# Recognizing a strand and a helical face on a Bacillus DUF4825 protein

A site that combines an extended strand with a helical face poses two chemical problems at once. Backbone amides need hydrogen-bond partners, while aromatic and aliphatic side chains need nonpolar cover of the right shape. Here an 88-residue minibinder faced both on a DUF4825 domain-containing protein from Bacillus.

Target sequence, possibly a single domain: MNDRNGKALDVTYGVKENAGYTEEQFDAFWFDQKDTIEKTYLYNAIALFILVDNVEQVTLNMSSKDEPSVTFKRKQLEKELPHPFKKYKDDTAFWQKELVDGVVKSKKKRQDVYKAFPMQK

Starting binder: LNIFLYQKITVYISDDDGDDDEDEELLDKLILSIVKKIVKNGETMFAKFFEDDIDADELWKDQEDFRKELKKLVREYKKKKKKKKKKK

Predicted starting complex, target first:
Amino acid sequence: MNDRNGKALDVTYGVKENAGYTEEQFDAFWFDQKDTIEKTYLYNAIALFILVDNVEQVTLNMSSKDEPSVTFKRKQLEKELPHPFKKYKDDTAFWQKELVDGVVKSKKKRQDVYKAFPMQK
Amino acid sequence: LNIFLYQKITVYISDDDGDDDEDEELLDKLILSIVKKIVKNGETMFAKFFEDDIDADELWKDQEDFRKELKKLVREYKKKKKKKKKKK
């Protein structure tokens, strides 16, 4: 029995009607560049987990084109990372080097994470 | 067509529910502010990709300003939480 409230977040990317971007530009950025969705979903989920201790689950969705979706769980995702979430929190150079460059931009690390948390459609 | 992040927060509550609605509200505001910064960071990367013709991998080179903005939000939340604790 836990005394703590856990939060589950559901974040959806969508197309905003009046931005002046075409559907072709949206697709070029999100779908035609390899791994943009995977990098973006993973980075945003980890940032939320690092900064907000009570977030236990993050689901990321896209409301157009294939509707890719993934759900990350705090404890399981932390096991996939080279450092605990707390270690990324206080040092800007560590955030860039060890989180962004070492995890988000690392194809090997992303493949390991998404093997544990498969993207769904 | 715009890139627009629809933001949705679902609270998963344990069976031991306290009477700390004001603390919950502060935390929800922090989460929403962080999500808004996440959206803006993605829009900035989108703009760099098309306006500055920056390679997709280069978009990730410098997340320092983004991280500084997020840390500022957390610091402001901690200050507000301490003020509420003093009032009790």

All structures and outcomes described here were predicted by computation, and none was measured. Each round applied script-chosen swaps to the baseline, the best design up to that point. Swapped residues always belong to the binder.

## The strand and the helical contacts

Round 1 put valine in place of Ile9, a strand residue that rested on target Leu9. The swap was predicted to be harmless, and the baseline stayed. Val9 met target Tyr13 instead, while binder Phe4 picked up target Asn18 and Ala19, suggesting that the strand could sit in more than one way.

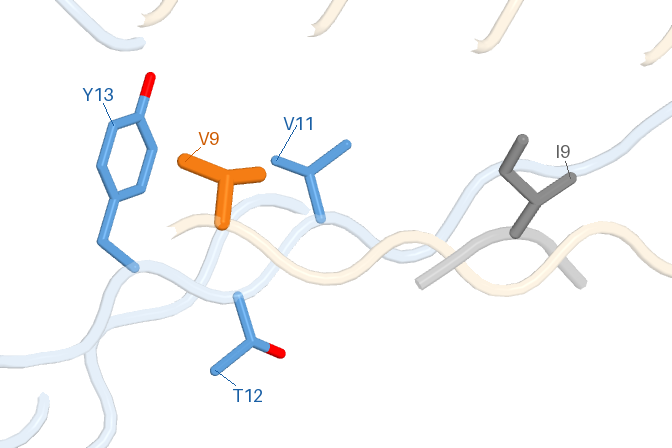
Valine in place of Ile9 near target Val11, Thr12 and Tyr13, with the old binder laid onto the new pose; old side chains are gray, new ones orange and target residues blue. The close-ups each come from a single predicted structure, whose polar contacts are dashed; the description keeps to bonds found in a majority of the models.

Round 2 combined tyrosine in place of Met45, tyrosine in place of Trp60 and tryptophan in place of Gln63. Met45, in the first helix, only grazed target Phe29. Trp60, in the second, lay against target Lys39, Thr40, Tyr43, Val100, Val104 and Lys105, and Gln63, in the third, hydrogen-bonded to target Tyr43. The set was predicted to destabilize the complex severely and was dropped. No reliable binding arrangement emerged. Shrinking one ring while enlarging its neighbor may have spoiled the fit, but no single swap could be blamed.

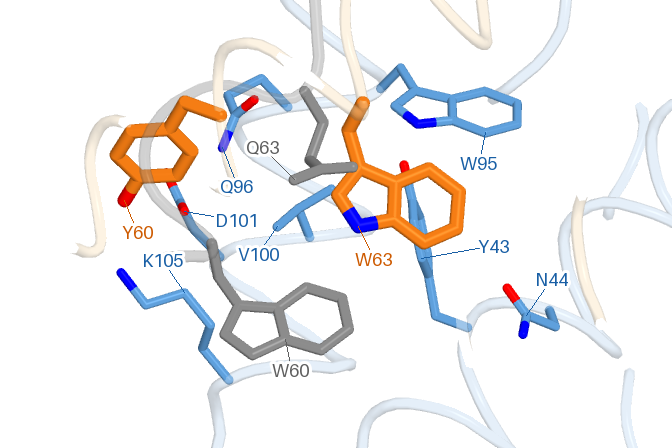
Tyrosine in place of Trp60 and tryptophan in place of Gln63, laid onto the earlier pose near target Tyr43, Trp95, Gln96 and Val100.

Round 3 brought tyrosine in place of Leu5, asparagine in place of Asp16 and tyrosine in place of Ile38. Leu5 brushed target Gly14, the loop residue Asp16 sat near the like-charged target Asp3, and Ile38, in the first helix, touched target Asn44 and Leu48. The variant was a far poorer predicted binder and was discarded. Its placement was too uncertain to read, though either new ring might have been too bulky.

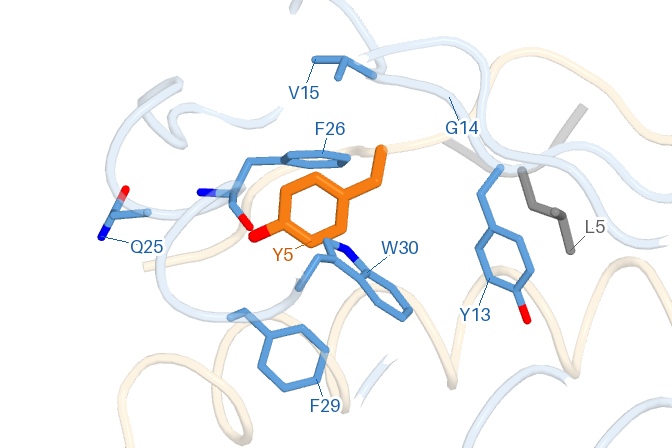
Tyrosine in place of Leu5, laid onto the earlier pose near target Tyr13, Gly14, Phe26 and Trp30.

Round 4 tried leucine in place of Thr10, histidine in place of Asp16 and valine in place of Gln63. Thr10 skimmed the target strand from Ala8 to Asp10, Asp16 faced target Asp3, and Gln63 bonded to target Tyr43 and Gln96. The combination was computed to be unfavorable and was not kept. Leu10 touched target Asp10, and His16 found no lasting partner. Val63 still met target Tyr43 and Val100, but both hydrogen bonds vanished, as did one from binder Trp60 to target Gln96. Losing these polar links was a plausible cause, although it was not isolated.

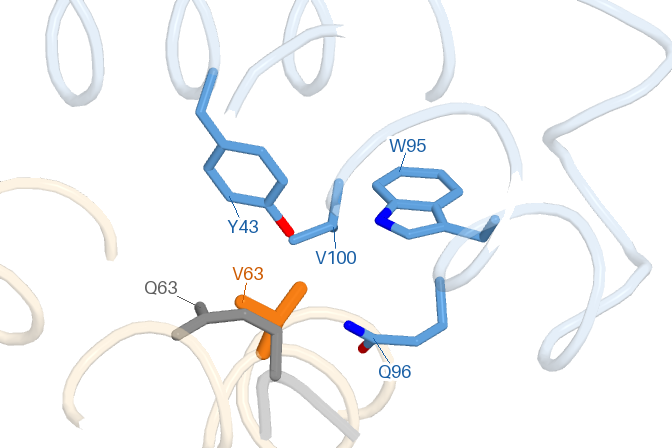
Valine in place of Gln63 beside target Tyr43, Trp95, Gln96 and Val100.

Round 5 placed leucine in place of Ile38, which contacted target Asn44 and Leu48. This swap was predicted to stabilize the complex and gave a new baseline. Leu38 kept the same partners, while binder Val35 reached target Leu48, Met45 settled against target Phe29 and Tyr6 met target Val15. Leucine matches isoleucine in size but branches farther from the backbone, which probably suited the helix and let it seat more closely.

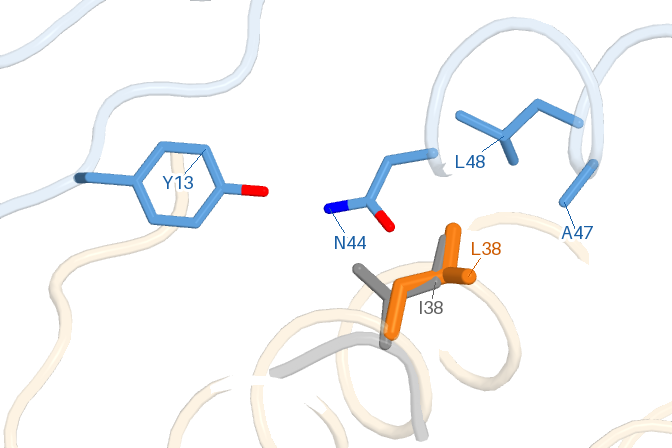
Leucine in place of Ile38 among target Tyr13, Asn44, Ala47 and Leu48.

## The aromatic patch and the binder's loop

Round 6 introduced lysine in place of Tyr6, lysine in place of Tyr12 and tyrosine in place of Phe50. Tyr6 touched target Val15 and Lys16, Tyr12 touched target Asp10, and Phe50, in the first helix, covered target Gln25 and Phe29. Predicted binding hardly moved, so the baseline held. Lys6 and Lys12 paired through their backbones with target Lys16 and Asp10, respectively, while Tyr50 hydrogen-bonded to the backbone of target Gln25 but left Phe29. Polar gains may have offset lost nonpolar contact.

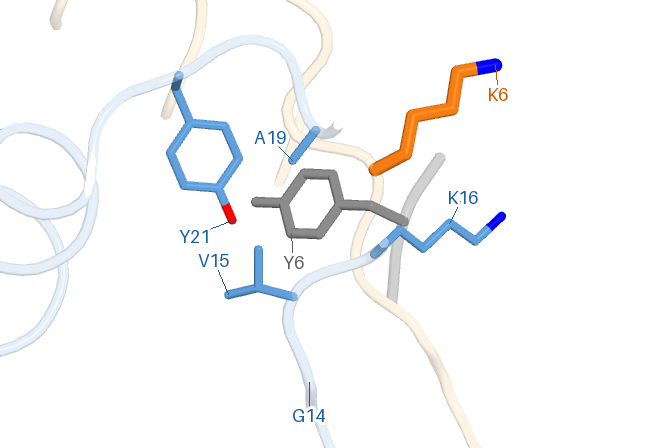
Lysine in place of Tyr6 near target Gly14, Val15, Lys16 and Tyr21.

Round 7 joined leucine in place of Gln7, methionine in place of Phe46 and tyrosine in place of Phe49. On the strand, Gln7 lay against target Tyr13. In the first helix, Phe46 met target Tyr21, Gln25 and Phe29, and Phe49 also leaned on Phe29. The result was a better predicted binder, and all three swaps entered the baseline. Met46 contacted target Tyr21, Phe26 and Phe29, Tyr49 retained Phe29, and Leu7 only skimmed target Asp10 and Val11. Binder Phe50 also reached target Tyr21, and Ser14 bonded to target Asn5. Flexible methionine may have fitted among the rings better than phenylalanine, but the credit belonged to the set.

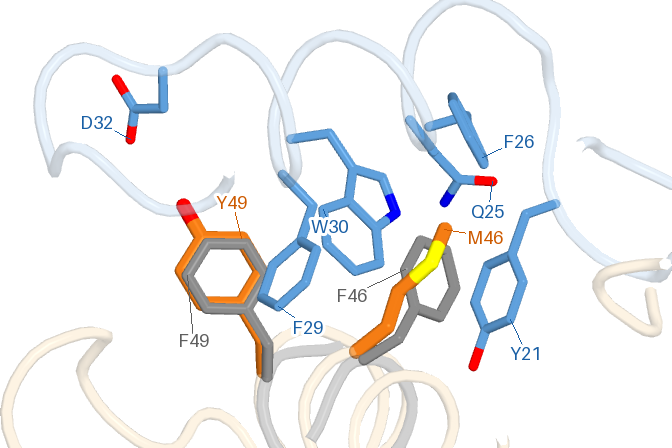
Methionine in place of Phe46 and tyrosine in place of Phe49 against target Tyr21, Phe26, Phe29 and Trp30.

Round 8 tested leucine in place of Asp16, phenylalanine in place of Leu30 and asparagine in place of Asp62. Asp16 and Leu30 had no persistent target partner, and Asp62 just reached target Gln96. The swaps were computed to be neutral and were left behind. Phe30 met target Val52, Asn62 remained peripheral, and Leu16 paired with the backbone of target Gly6. The pose shifted, with binder Lys8 and Thr10 now bonded to target Gly14 and Thr12. The strand had apparently exchanged one alignment for a comparable one.

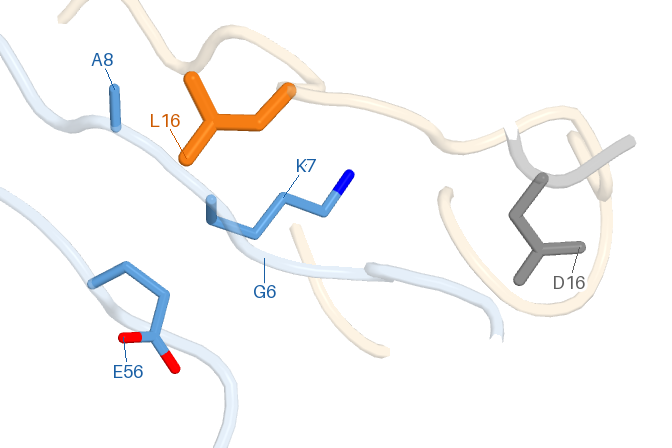
Leucine in place of Asp16 near target Gly6, Lys7, Ala8 and Glu56, with the old binder laid onto the new pose.

Round 9 set valine in place of Met45, which was only lightly in touch with target Phe29. The swap was predicted to be very harmful and was rejected. No dependable pose remained, a loss that so slight a contact did not explain. Valine branches next to the backbone and is a weak helix former, so it may have disturbed the binder's own structure.

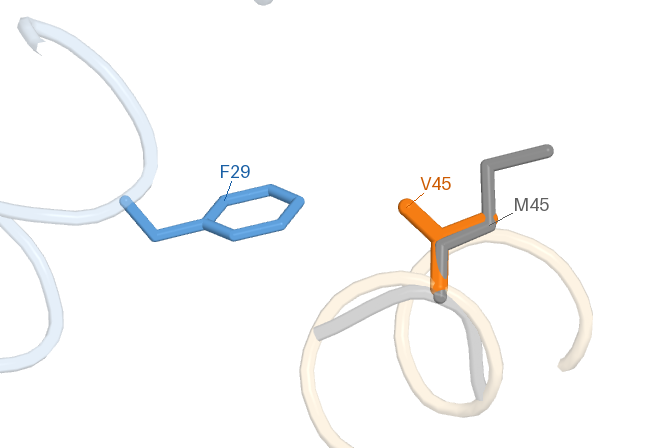
Valine in place of Met45 beside target Phe29.

## The strand's ends and the helical rim

Round 10 used leucine in place of Phe4, which paired with the backbone of target Gly14 and touched Val15 and Lys16. The change was computed to make little difference, and the baseline remained. Leu4 kept only target Lys16, while binder Tyr49 gained a hydrogen bond to target Gln33. An aromatic ring seemed dispensable here.

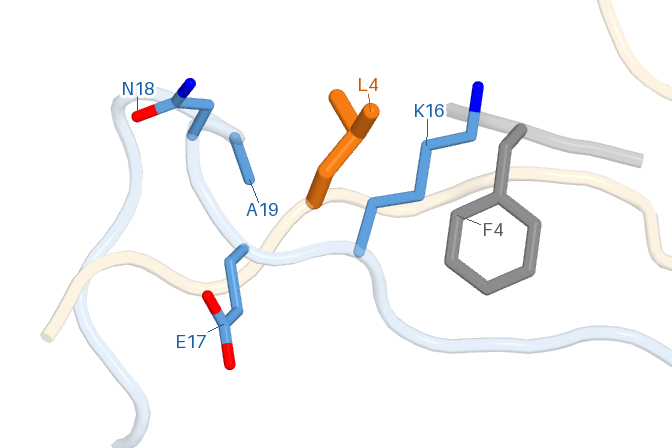
Leucine in place of Phe4 near target Lys16, Glu17, Asn18 and Ala19, with the old binder laid onto the new pose.

Round 11 altered the loop with lysine in place of Tyr12, glutamate in place of Ser14 and leucine in place of Asp16. Tyr12 paired with the backbone of target Gly6, Ser14 bonded to target Asn5, and Asp16 had no steady partner. The variant was an equivalent predicted binder and was not adopted. The pose shifted again, and Lys12, Glu14 and Leu16 made backbone bonds to target Asp10, Ala8 and Gly6, respectively. Such bonds are open to most amino acids, which may explain the tolerance.

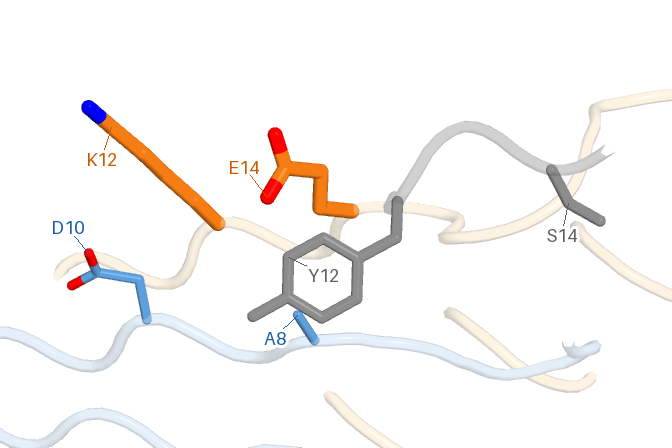
Lysine in place of Tyr12 and glutamate in place of Ser14 near target Ala8 and Asp10, with the old binder laid onto the new pose.

Round 12 comprised lysine in place of Leu1, phenylalanine in place of Tyr6 and glutamate in place of Lys68. Leu1 touched target Tyr21, Tyr6 paired with target Thr12, and Lys68, in the third helix, lacked a regular contact. Together they were predicted to be harmless, leaving the baseline unchanged. Lys1 and Phe6 held no stable contact, whereas Glu68 hydrogen-bonded to target Thr92. Either the changes balanced or these contacts mattered little.

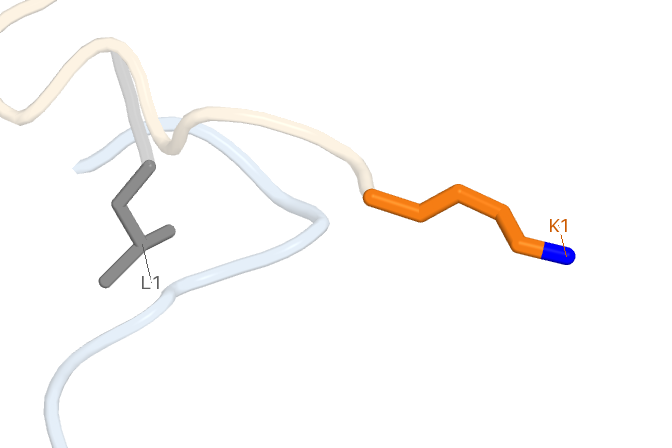
Lysine in place of Leu1, with the old binder laid onto the new pose and no target residue close enough to draw.

Round 13 put serine in place of Glu64, which rested on target Thr92 and Gln96 from the third helix. Predicted stability was essentially unchanged, and the swap was not retained. The shorter Ser64 scarcely reached either residue, implying that this contact contributed little.

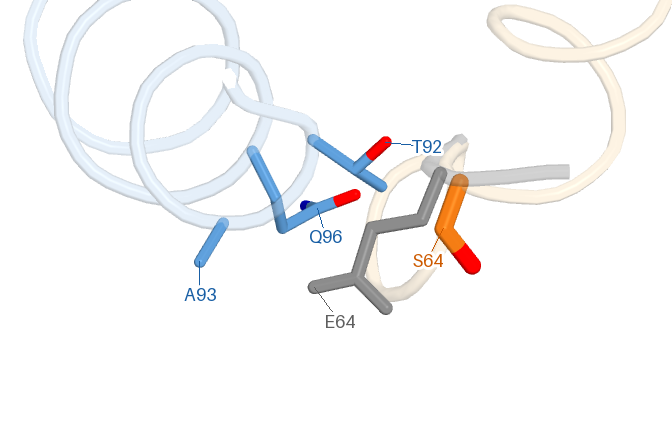
Serine in place of Glu64 near target Thr92, Ala93 and Gln96.

Round 14 combined valine in place of Ile9, histidine in place of Tyr12 and valine in place of Trp60. Ile9 touched target Leu9, Tyr12 met target Gly6 and Ala8, and Trp60 spanned the surface around target Tyr43, Val100 and Val104. The set was computed to be strongly unfavorable and was abandoned. In a shifted pose, Val9 met target Tyr13, His12 paired with target Asp10, and Val60 merely grazed target Thr92 and Gln96. Since other swaps at positions 9 and 12, including Val9 itself, had been tolerated, losing the broad indole ring was the likeliest cause, though it was never tested alone.

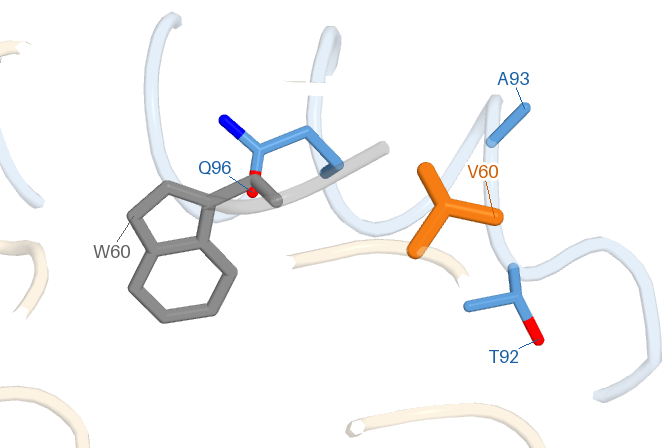
Valine in place of Trp60 near target Thr92, Ala93 and Gln96, with the old binder laid onto the new pose.

Round 15 installed lysine in place of Ile3, a strand residue lying on target Tyr13. The swap was predicted neither to stabilize nor to destabilize the complex, so the baseline stood. Lys3 formed a backbone bond with target Lys16, and binder Asp57 gained a salt bridge to target Lys34, perhaps compensating for the lost nonpolar contact.

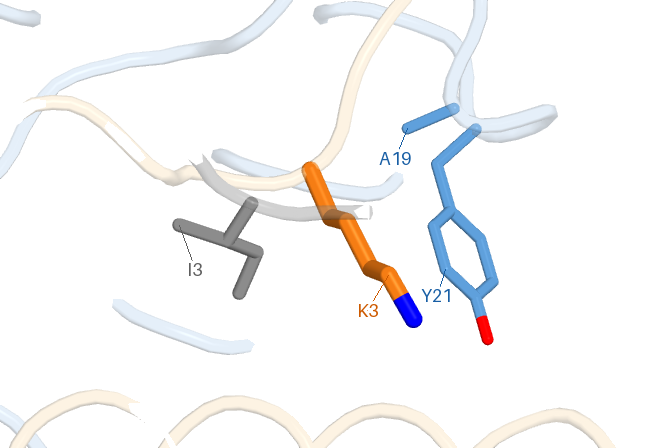
Lysine in place of Ile3 near target Ala19 and Tyr21, with the old binder laid onto the new pose.

Round 16 tried lysine in place of Met45, at the fringe of target Phe29. It was computed to be neutral and was not carried forward. Lys45 grazed the same ring. Lysine and methionine, unlike valine, are long, unbranched and comfortable in helices, so shape probably mattered more here than charge.

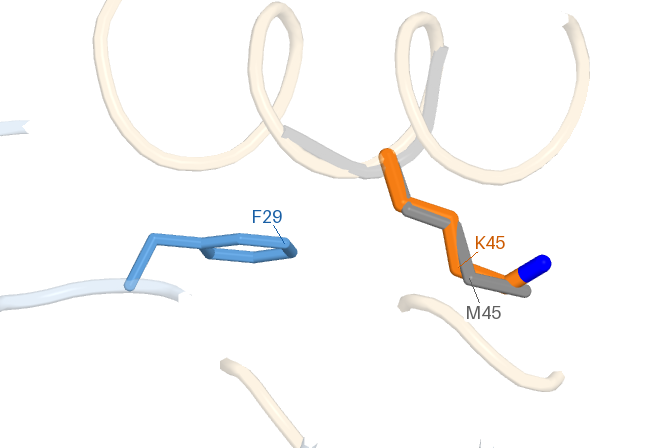
Lysine in place of Met45 beside target Phe29.

Round 17 returned to valine in place of Ile9, whose partner was still target Leu9. On this later baseline it was again predicted to be harmless and was set aside. Val9 once more met target Tyr13, and binder Ser14 lost its bond to target Asn5, consistent with a strand that could rearrange at little cost.

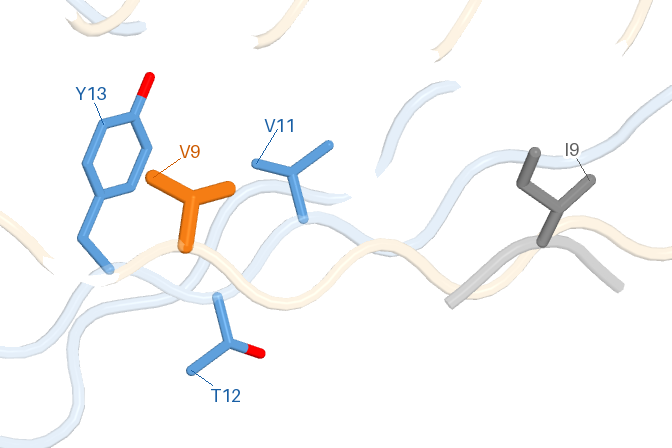
Valine in place of Ile9 near target Val11, Thr12 and Tyr13, with the old binder laid onto the new pose.

## The interface as a whole

The best design came from round 7 and carried Leu7, Leu38, Met46 and Tyr49. It was a far better predicted binder than the starting design, with a confidently modelled interface.

Final binder: LNIFLYLKITVYISDDDGDDDEDEELLDKLILSIVKKLVKNGETMMAKYFEDDIDADELWKDQEDFRKELKKLVREYKKKKKKKKKKK

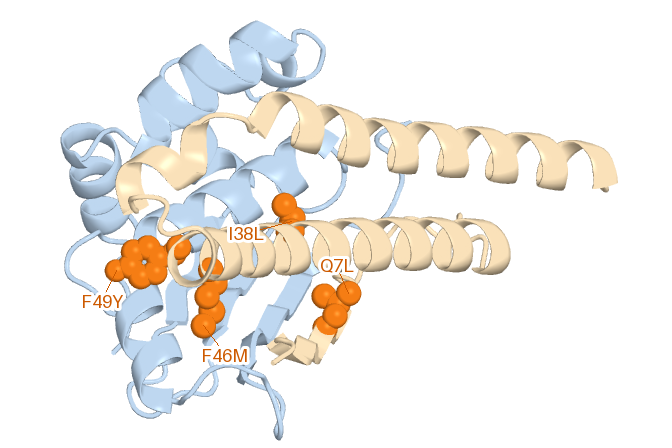
The final complex, with the target pale blue, the binder pale orange and side chains that differ from the start shown as orange spheres.

The predictions favored a binder strand that paired its backbone with target Gly6 through Gly14, while allowing varied side chains and more than one alignment. Along the first helix they favored leucine at binder position 38, against target Asn44 and Leu48. Met46 and Tyr49, adopted together with Leu7, joined Phe50 in covering the target's aromatic patch of Tyr21, Phe26 and Phe29. Binder Ile31, Ile34, Leu70 and Val74 supplied aliphatic cover for target Leu9, Leu48, Leu51 and Val52, and Glu24 and Asp28 formed salt bridges with target Lys7, although none of these was varied.

Around target Tyr43 and Val100, the predictions favored keeping the large ring of binder Trp60 and the hydrogen-bonding amide of Gln63. Position 45 was best served by a long, unbranched side chain. The clearest thing to avoid was valine at 45. On the weaker evidence of combined swaps, the predictions also argued against smaller residues at 60, nonpolar replacements at 63 and bulky rings at 5 or 38.